Substitutions in a nanobody directed at a DUF4351 domain-containing protein

The target was a DUF4351 domain-containing protein from Betaproteobacteria, or possibly one domain of it: MNHAKKGMQQGMQQGEALALQKLLVRRFGALPASAVERIANARAELLEVWLDRVLDAATLEEVFFDARH

The starting binder was a nanobody (VHH) of 122 residues: QVQLQESGGGLVQAGGSLRLSCAVSGSIGGIENADWYRQAPGKQRELVASLLGSGTTKYADSVKGRFTITRDNAKNTVYLQMNSLKPEDTAVYYCHAEIASPGDVFAVDQYWGQGTQVTVSS

Here is the predicted structure of the unmutated complex.
């Protein structure tokens, strides 16, 4: 078991979750509690997708909702 | 009340194919992420494939090129197409999904299916 990689992955998730939360608040204002909890528990890979969207999305929901690809 | 039910498992010869289905029942706002895990006797449950809400897929190295995860949102069903099966693919396969509630797209909970047995004979 690679404990160092697991700890680094958790730290990256926490950092990305915090960054996303700050950007969302800056763009859209206070977040619903459910959105805050969802961000805190989201997978790092999904946080990265949402981070890519946060500057271009028109609404808070548009950041999280997967518009068809 | 949300439930996940796997189907499509069974006995297959090496080199064969199976398609697993995971039907999500109950009132949901949507499937955000879906995964397939597997667990062989005496081994740890391992992630096999993920399909994120973005459309991004991820696969364990042991199944890359042979397994494909897909979904049908109209049917609330997730699939695992398994080709070129090997005896080492023998395991119970579990569907796992992160599902939004109907009234709040941000209220996401995790759910597990009961598992379906896949046995690959040589």
């Amino acid at each position: 078991m690679n404990h160092a990689k697991k700890g680094m992955q958790q730290g990256m998730q926490q950092g990305e979750a915090l960054a996303l939360q700050k950007l969302l608040v800056r763009r859209f204002g206070a977040l619903p509690a459910s959105a805050v909890e969802r961000i805190a528990n989201a997978r790092a890979e999904l946080l990265e997708v949402w981070l890519d969207r946060v500057l271009d999305a028109a609404t808070l929901e548009e950041v999280f909702f997967d518009a068809r690809h | 009340q949300v439930q996940l039910q796997e189907s499509g498992g069974g006995l297959v010869q090496a080199g064969g194919s199976l398609r697993l289905s995971c039907a999500v029942s109950g009132s949901i706002g949507g499937i955000e992420n879906a995964d397939w895990y597997r667990q062989a006797p005496g081994k740890q449950r391992e992630l096999v494939a993920s399909l994120l809400g973005s459309g991004t897929t991820k696969y364990a190295d042991s199944v890359k090129g042979r397994f494909t995860i897909t979904r049908d949102n109209a049917k609330n069903t997730v699939y695992l197409q398994m080709n070129s099966l090997k005896p080492e693919d023998t395991a119970v396969y579990y569907c796992h999904a992160e599902i939004a509630s109907p009234g709040d797209v941000f209220a996401v909970d995790q759910y597990w299916g009961q598992g379906t047995q896949v046995t690959v004979s040589s």

The site was mostly helical. On the target, it combined hydrophobic side chains, including L46, V49, W50 and F64, with charged ones such as R38, E45 and E61, while loops supplied R43, F65, D66 and R68. Residues are numbered sequentially along each chain, not by an antibody scheme. All structures and binding outcomes described here were computed, not measured.

The starting binder used all three complementarity-determining regions (CDRs). In CDR1, E32 formed a salt bridge with target R38, and D35 formed one with target R43. In CDR2, L52 and K58 met target E45, and S54 lay against target V49. In CDR3, E98 paired with target R43, D104 hydrogen-bonded to target S34, and F106 rested on a patch that included target A35, L60 and F64.

1. For the variant with D to L at position 35, G to A at position 53 and D to S at position 104, predicted affinity declined from that of the starting design. Binder D35 had paired with target R43, G53 had grazed target D66, and D104 had bonded to target S34. The variant could not be placed reliably on the target, so its contacts were unknown. Loss of the acidic groups was a plausible cause, but no single substitution could be blamed. The starting design was retained.

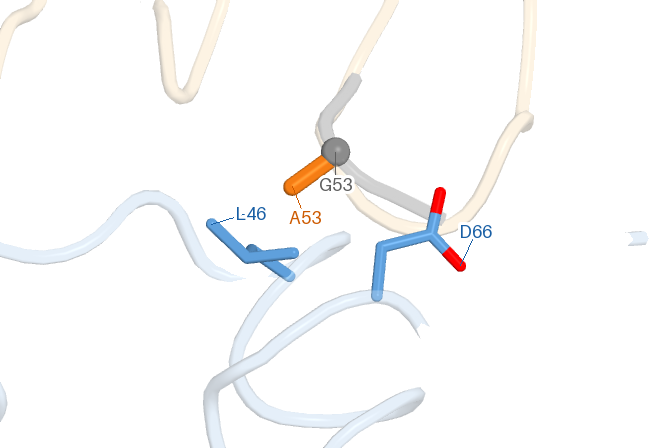
G to A at position 53 near target L46 and D66, with the variant laid onto the earlier pose and the old side chain gray, the new one orange and target residues blue. Only one of the repeated predictions is pictured each time, with dashes for its possible hydrogen bonds; the text counts only contacts that most of the models share.

2. With S to P at position 50 and S to F at position 54 in place, the binder was predicted to far outperform the starting design. In CDR2, S50 had only brushed target R43, and proline found no steady partner. F54 kept the serine's contact with target V49 and extended across target R53, V63, F64, F65 and D66. Elsewhere, binder E32 reached target W50 and L52 reached target L46, while K58 lost its salt bridge. Burial of the ring on a largely hydrophobic surface probably drove the gain, although the substitutions were not separated. Both were carried forward.

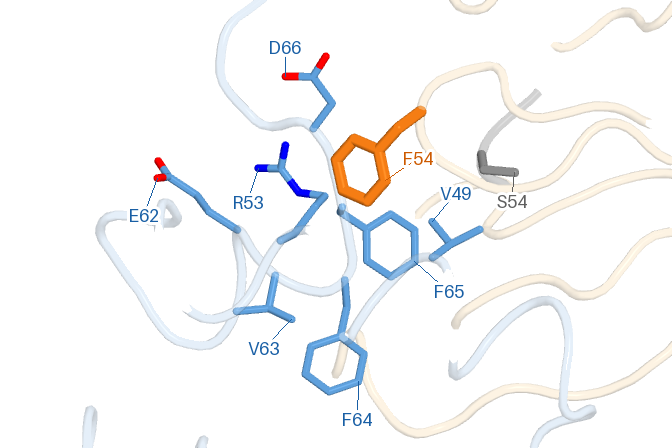
S to F at position 54, with target V49, R53 and E62 through D66.

3. The substitutions G to R at position 30, E to Y at position 32 and P to S at position 50 together enhanced predicted affinity over the best design so far. In CDR1, G30 had scarcely reached target F65. Arginine lay against that ring, formed a salt bridge with target E61 and hydrogen-bonded to the backbone of target D66, although it also met the like-charged target R68. Y32 gave up the glutamate's salt bridge but still touched target R38, W50 and F65, and added target F64. The restored S50 hydrogen-bonded to target R43. Any of these contacts could have helped, and all three substitutions were kept.

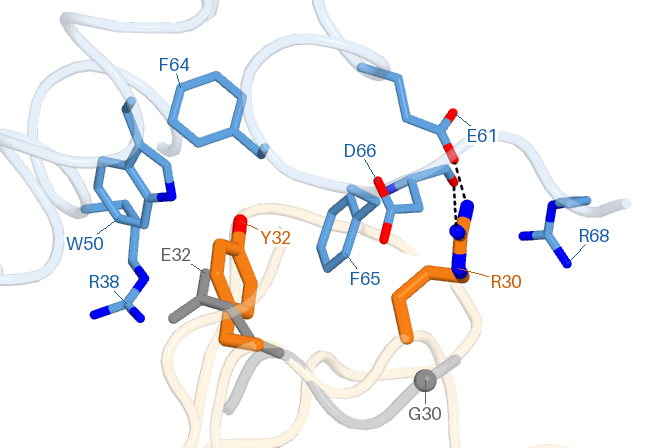
E to Y at position 32 and G to R at position 30, with target R38, W50, E61, F64, F65, D66 and R68.

4. The next variant carried F to Y at position 54 and E to Y at position 98, and its modelled binding was much weaker than that of the best design so far. Y54 hydrogen-bonded to the backbone of target E62 and F65 but lost target V49, V63 and F64. Binder E98 had by now paired with target R38, whereas Y98 only skimmed target R38 and R43. The new hydrogen bonds apparently did not repay the lost packing and charge pairing, and neither substitution was kept.

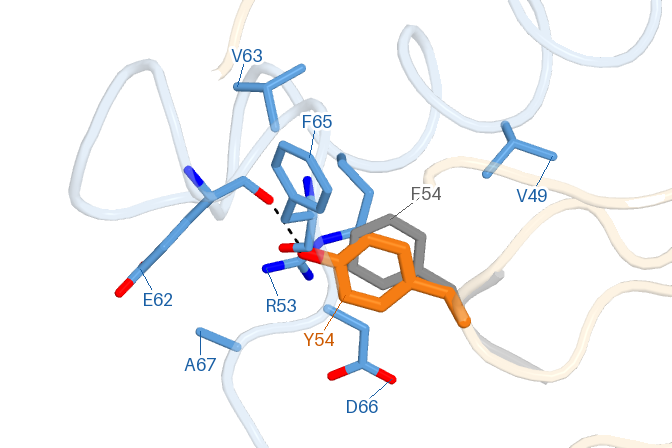
F to Y at position 54, with target V49, R53, E62, V63, F65, D66 and A67.

5. Against the best design so far, the combination of R to P at position 30, F to S at position 54 and D to N at position 104 was computed to bind far worse. Proline touched target F65 but lacked the arginine's salt bridge and hydrogen bond. S54 offered a hydrogen bond to target R53 in place of the ring's broad contact, and N104 hardly reached target S34. Because all three CDRs lost interactions, the cost could not be apportioned. The variant was set aside.

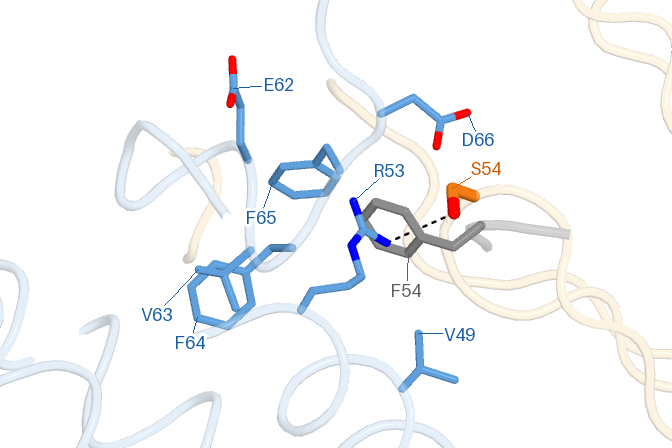
F to S at position 54, with target V49, R53 and E62 through D66.

6. A variant with R to W at position 30, D to E at position 104 and F to L at position 106 had much lower predicted affinity than the best design so far. Binder R30 had paired with target E61, D104 had bonded to target S34, and F106 had covered target S34, A35, L60 and F64. No trustworthy arrangement of the new complex emerged, so the contacts could not show whether the lost charge, the longer acid or the smaller hydrophobe mattered. None was adopted.

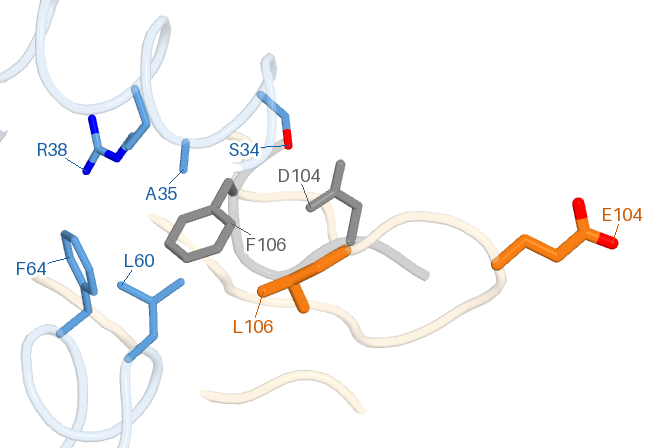
F to L at position 106 and D to E at position 104, laid onto the earlier pose beside target S34, A35, R38, L60 and F64.

7. For the variant with V to S at position 105, expected affinity fell below that of the best design so far. This CDR3 valine had rested against target F65, and serine exchanged that contact for a hydrogen bond to target E61. Nonpolar contact with the ring seemed to be worth more than a polar bond for which water could compete. Valine was retained.

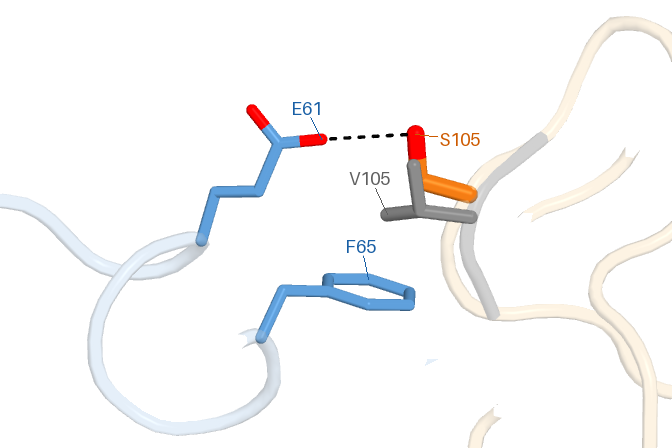
V to S at position 105, with target E61 and F65.

8. With D to W at position 35 in place, the binder was predicted to fall far short of the best design so far. Tryptophan lay against target R43 and hydrogen-bonded to target E45, but the aspartate's salt bridge to target R43 was gone. Binder R30 also lost its bridge to target E61, and Y32 parted from target R38 and W50. The bulky ring probably disturbed the seating of CDR1 as well as removing a charge pair. Aspartate stayed.

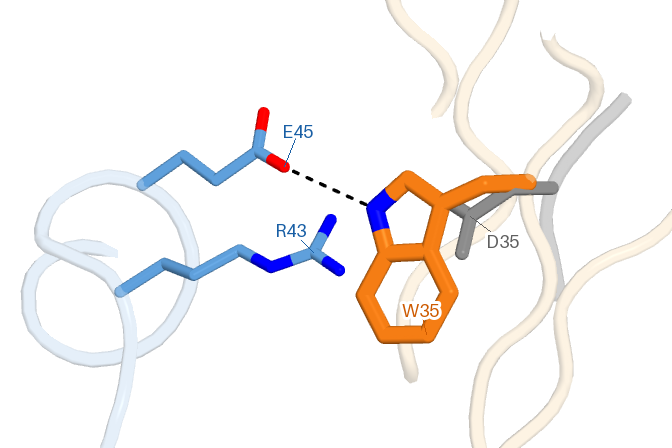
D to W at position 35, with target R43 and E45.

9. The substitution of D to S at position 104 greatly reduced predicted affinity relative to the best design so far. Both residues hydrogen-bonded to target S34, so the contacts did not explain the loss. The negative charge may have mattered at longer range, but this remained conjecture, and the earlier variant containing glutamate here had also fared poorly. D104 was kept.

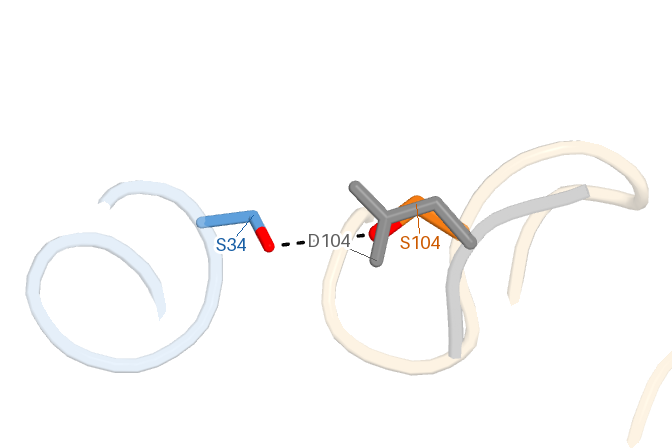
D to S at position 104, with target S34.

10. When F to I at position 54 was assessed, modelled binding was weaker than that of the best design so far. Phenylalanine had spanned target V49, R53 and V63 through D66, whereas isoleucine touched only target D66. Hydrophobic character alone therefore seemed insufficient, and the reach and flat face of the ring were the likely advantages. The substitution was dropped.

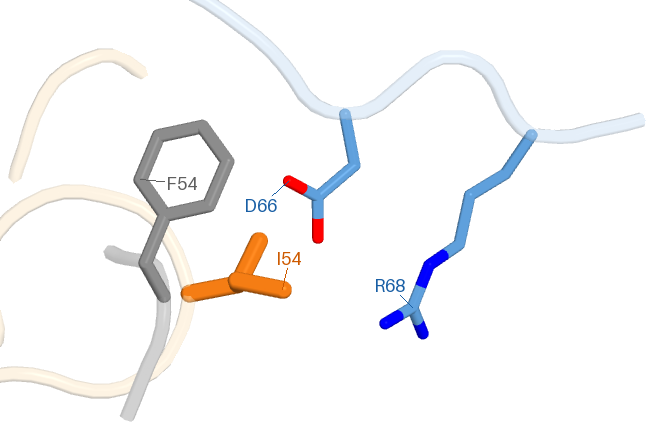
F to I at position 54, with the old binder laid onto the new pose beside target D66 and R68.

11. Compared with the best design so far, V to I at position 105 gave better computed binding. Isoleucine preserved the valine's contact with target F65 and also reached target E61, while the neighbouring binder F106 gained contact with target R38. Taken with the serine variant, this suggested that the position rewarded nonpolar bulk and had room for an extra carbon. I105 was carried forward.

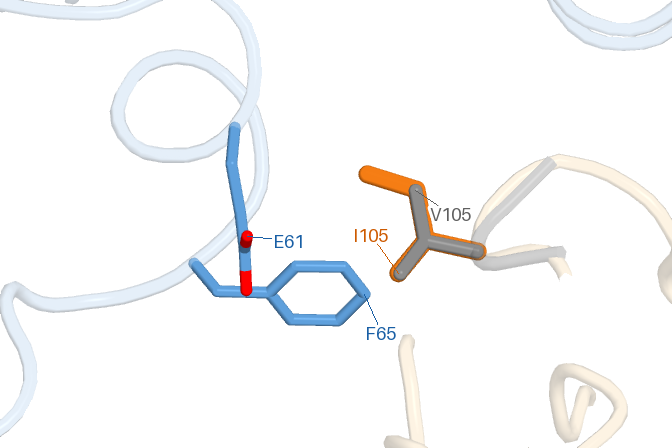
V to I at position 105, with target E61 and F65.

12. The variant with I to L at position 31, Y to L at position 32 and N to D at position 33 had far lower predicted affinity than the best design so far. Position 31 lost its faint contact with target F65. L32 still met that ring but no longer touched target R38, W50 or F64. D33 traded contact with target L46 for a salt bridge to target R43, and binder L52 also lost target L46. The added charge pair apparently could not offset the reduced packing, though the substitutions were not tested singly. All three were discarded.

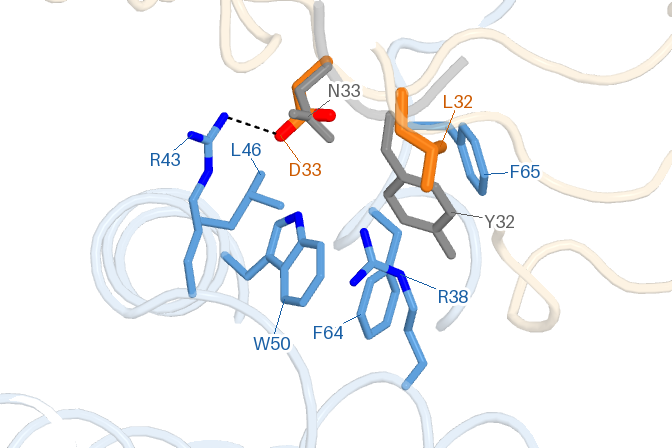
Y to L at position 32 and N to D at position 33, with target R38, R43, L46, W50, F64 and F65.

13. For the variant with F to N at position 54, predicted affinity declined from the best design so far. Of the surface that phenylalanine had covered, asparagine retained only target V49, and binder T56 lost its own contact with that residue. A small polar amide was presumably a poor match for this broad, largely nonpolar patch. F54 remained.

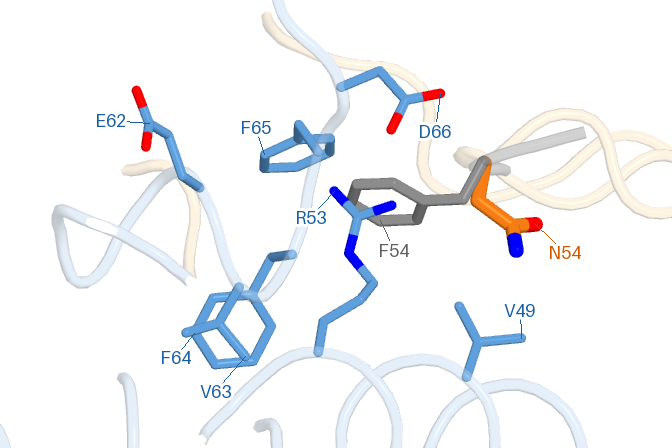
F to N at position 54, with target V49, R53 and E62 through D66.

14. With E to G at position 98 in place, the binder was predicted to underperform the best design so far by a wide margin. The salt bridge to target R38 disappeared, and glycine made no lasting contact. Binder R30 lost its bridge to target E61, I105 left target F65, and F106 left target R38, although F54 gained a backbone hydrogen bond with target D66. These scattered losses suggested that the glutamate helped to position the binder, or that glycine loosened CDR3. E98 was retained.

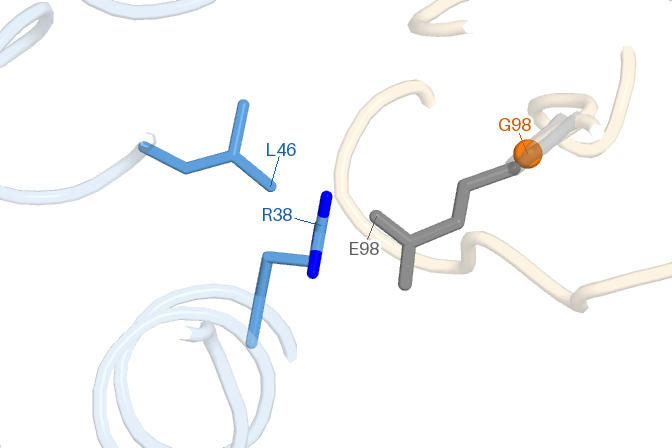
E to G at position 98, with target R38 and L46.

15. The substitution of K to L at position 58 was about neutral for predicted affinity. Both side chains lay against target E45. The lysine had lost its salt bridge to that residue in the second variant, so its charge probably contributed little by this stage. The best design so far kept K58.

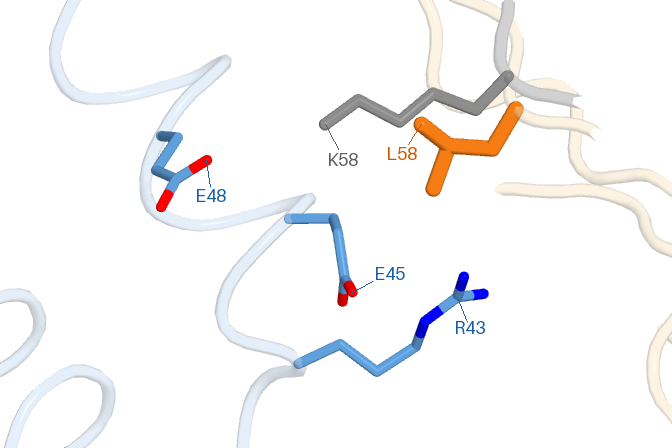
K to L at position 58, with target R43, E45 and E48.

16. For Y to H at position 32 together with F to Y at position 54, modelled binding was weaker than that of the best design so far. H32 kept contact with target R38 and F65 and added a hydrogen bond to the arginine, but lost target W50 and F64. Binder N33 also bonded to target R38, while F106 lost touch with it. Y54 again exchanged contact with target V49, V63 and F64 for bonds to the backbone of target E62 and F65. Polar gains once more seemed not to cover hydrophobic losses, although neither substitution was isolated. Neither was kept.

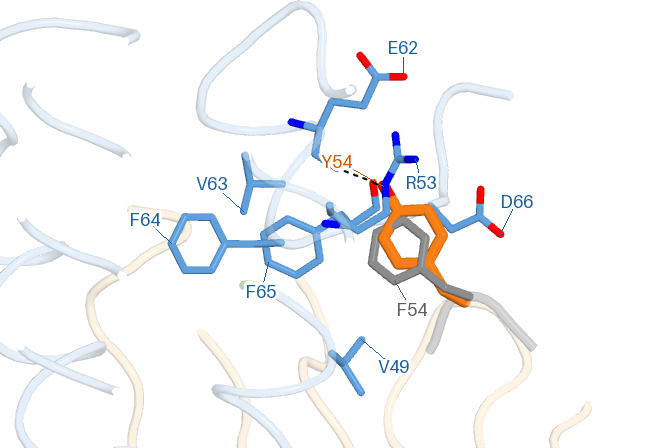
F to Y at position 54, with target V49, R53 and E62 through D66.

The best design overall was variant 11: QVQLQESGGGLVQAGGSLRLSCAVSGSIGRIYNADWYRQAPGKQRELVASLLGFGTTKYADSVKGRFTITRDNAKNTVYLQMNSLKPEDTAVYYCHAEIASPGDIFAVDQYWGQGTQVTVSS

It differed from the start by G to R at position 30, E to Y at position 32, S to F at position 54 and V to I at position 105. Its interface was modelled with confidence, and its predicted binding was far better than that of the starting design.

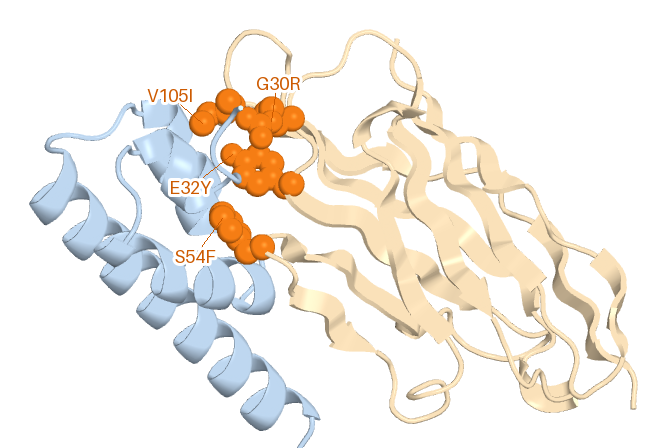
The whole final complex, with the target pale blue, the binder pale orange and the side chains that differ from the start as orange spheres.

The predictions favored a binder that covered the hydrophobic surface around target V49, W50, F64 and F65 with large side chains. Phenylalanine at position 54 had the clearest support, and isoleucine at position 105 was preferred to valine, which was preferred to serine. Tyrosine at position 32 and phenylalanine at position 106 also made broad contacts, though both were changed only alongside other residues.

Around this core, the predictions favored complementary charges: binder D35 opposite target R43, E98 opposite target R38 and, less certainly, R30 opposite target E61. They also favored aspartate at position 104, for reasons the contacts left open, while position 58 accepted lysine or leucine. They disfavored removing those acidic groups, replacing the aromatic rings with smaller side chains, and gaining a hydrogen bond at the expense of hydrophobic contact.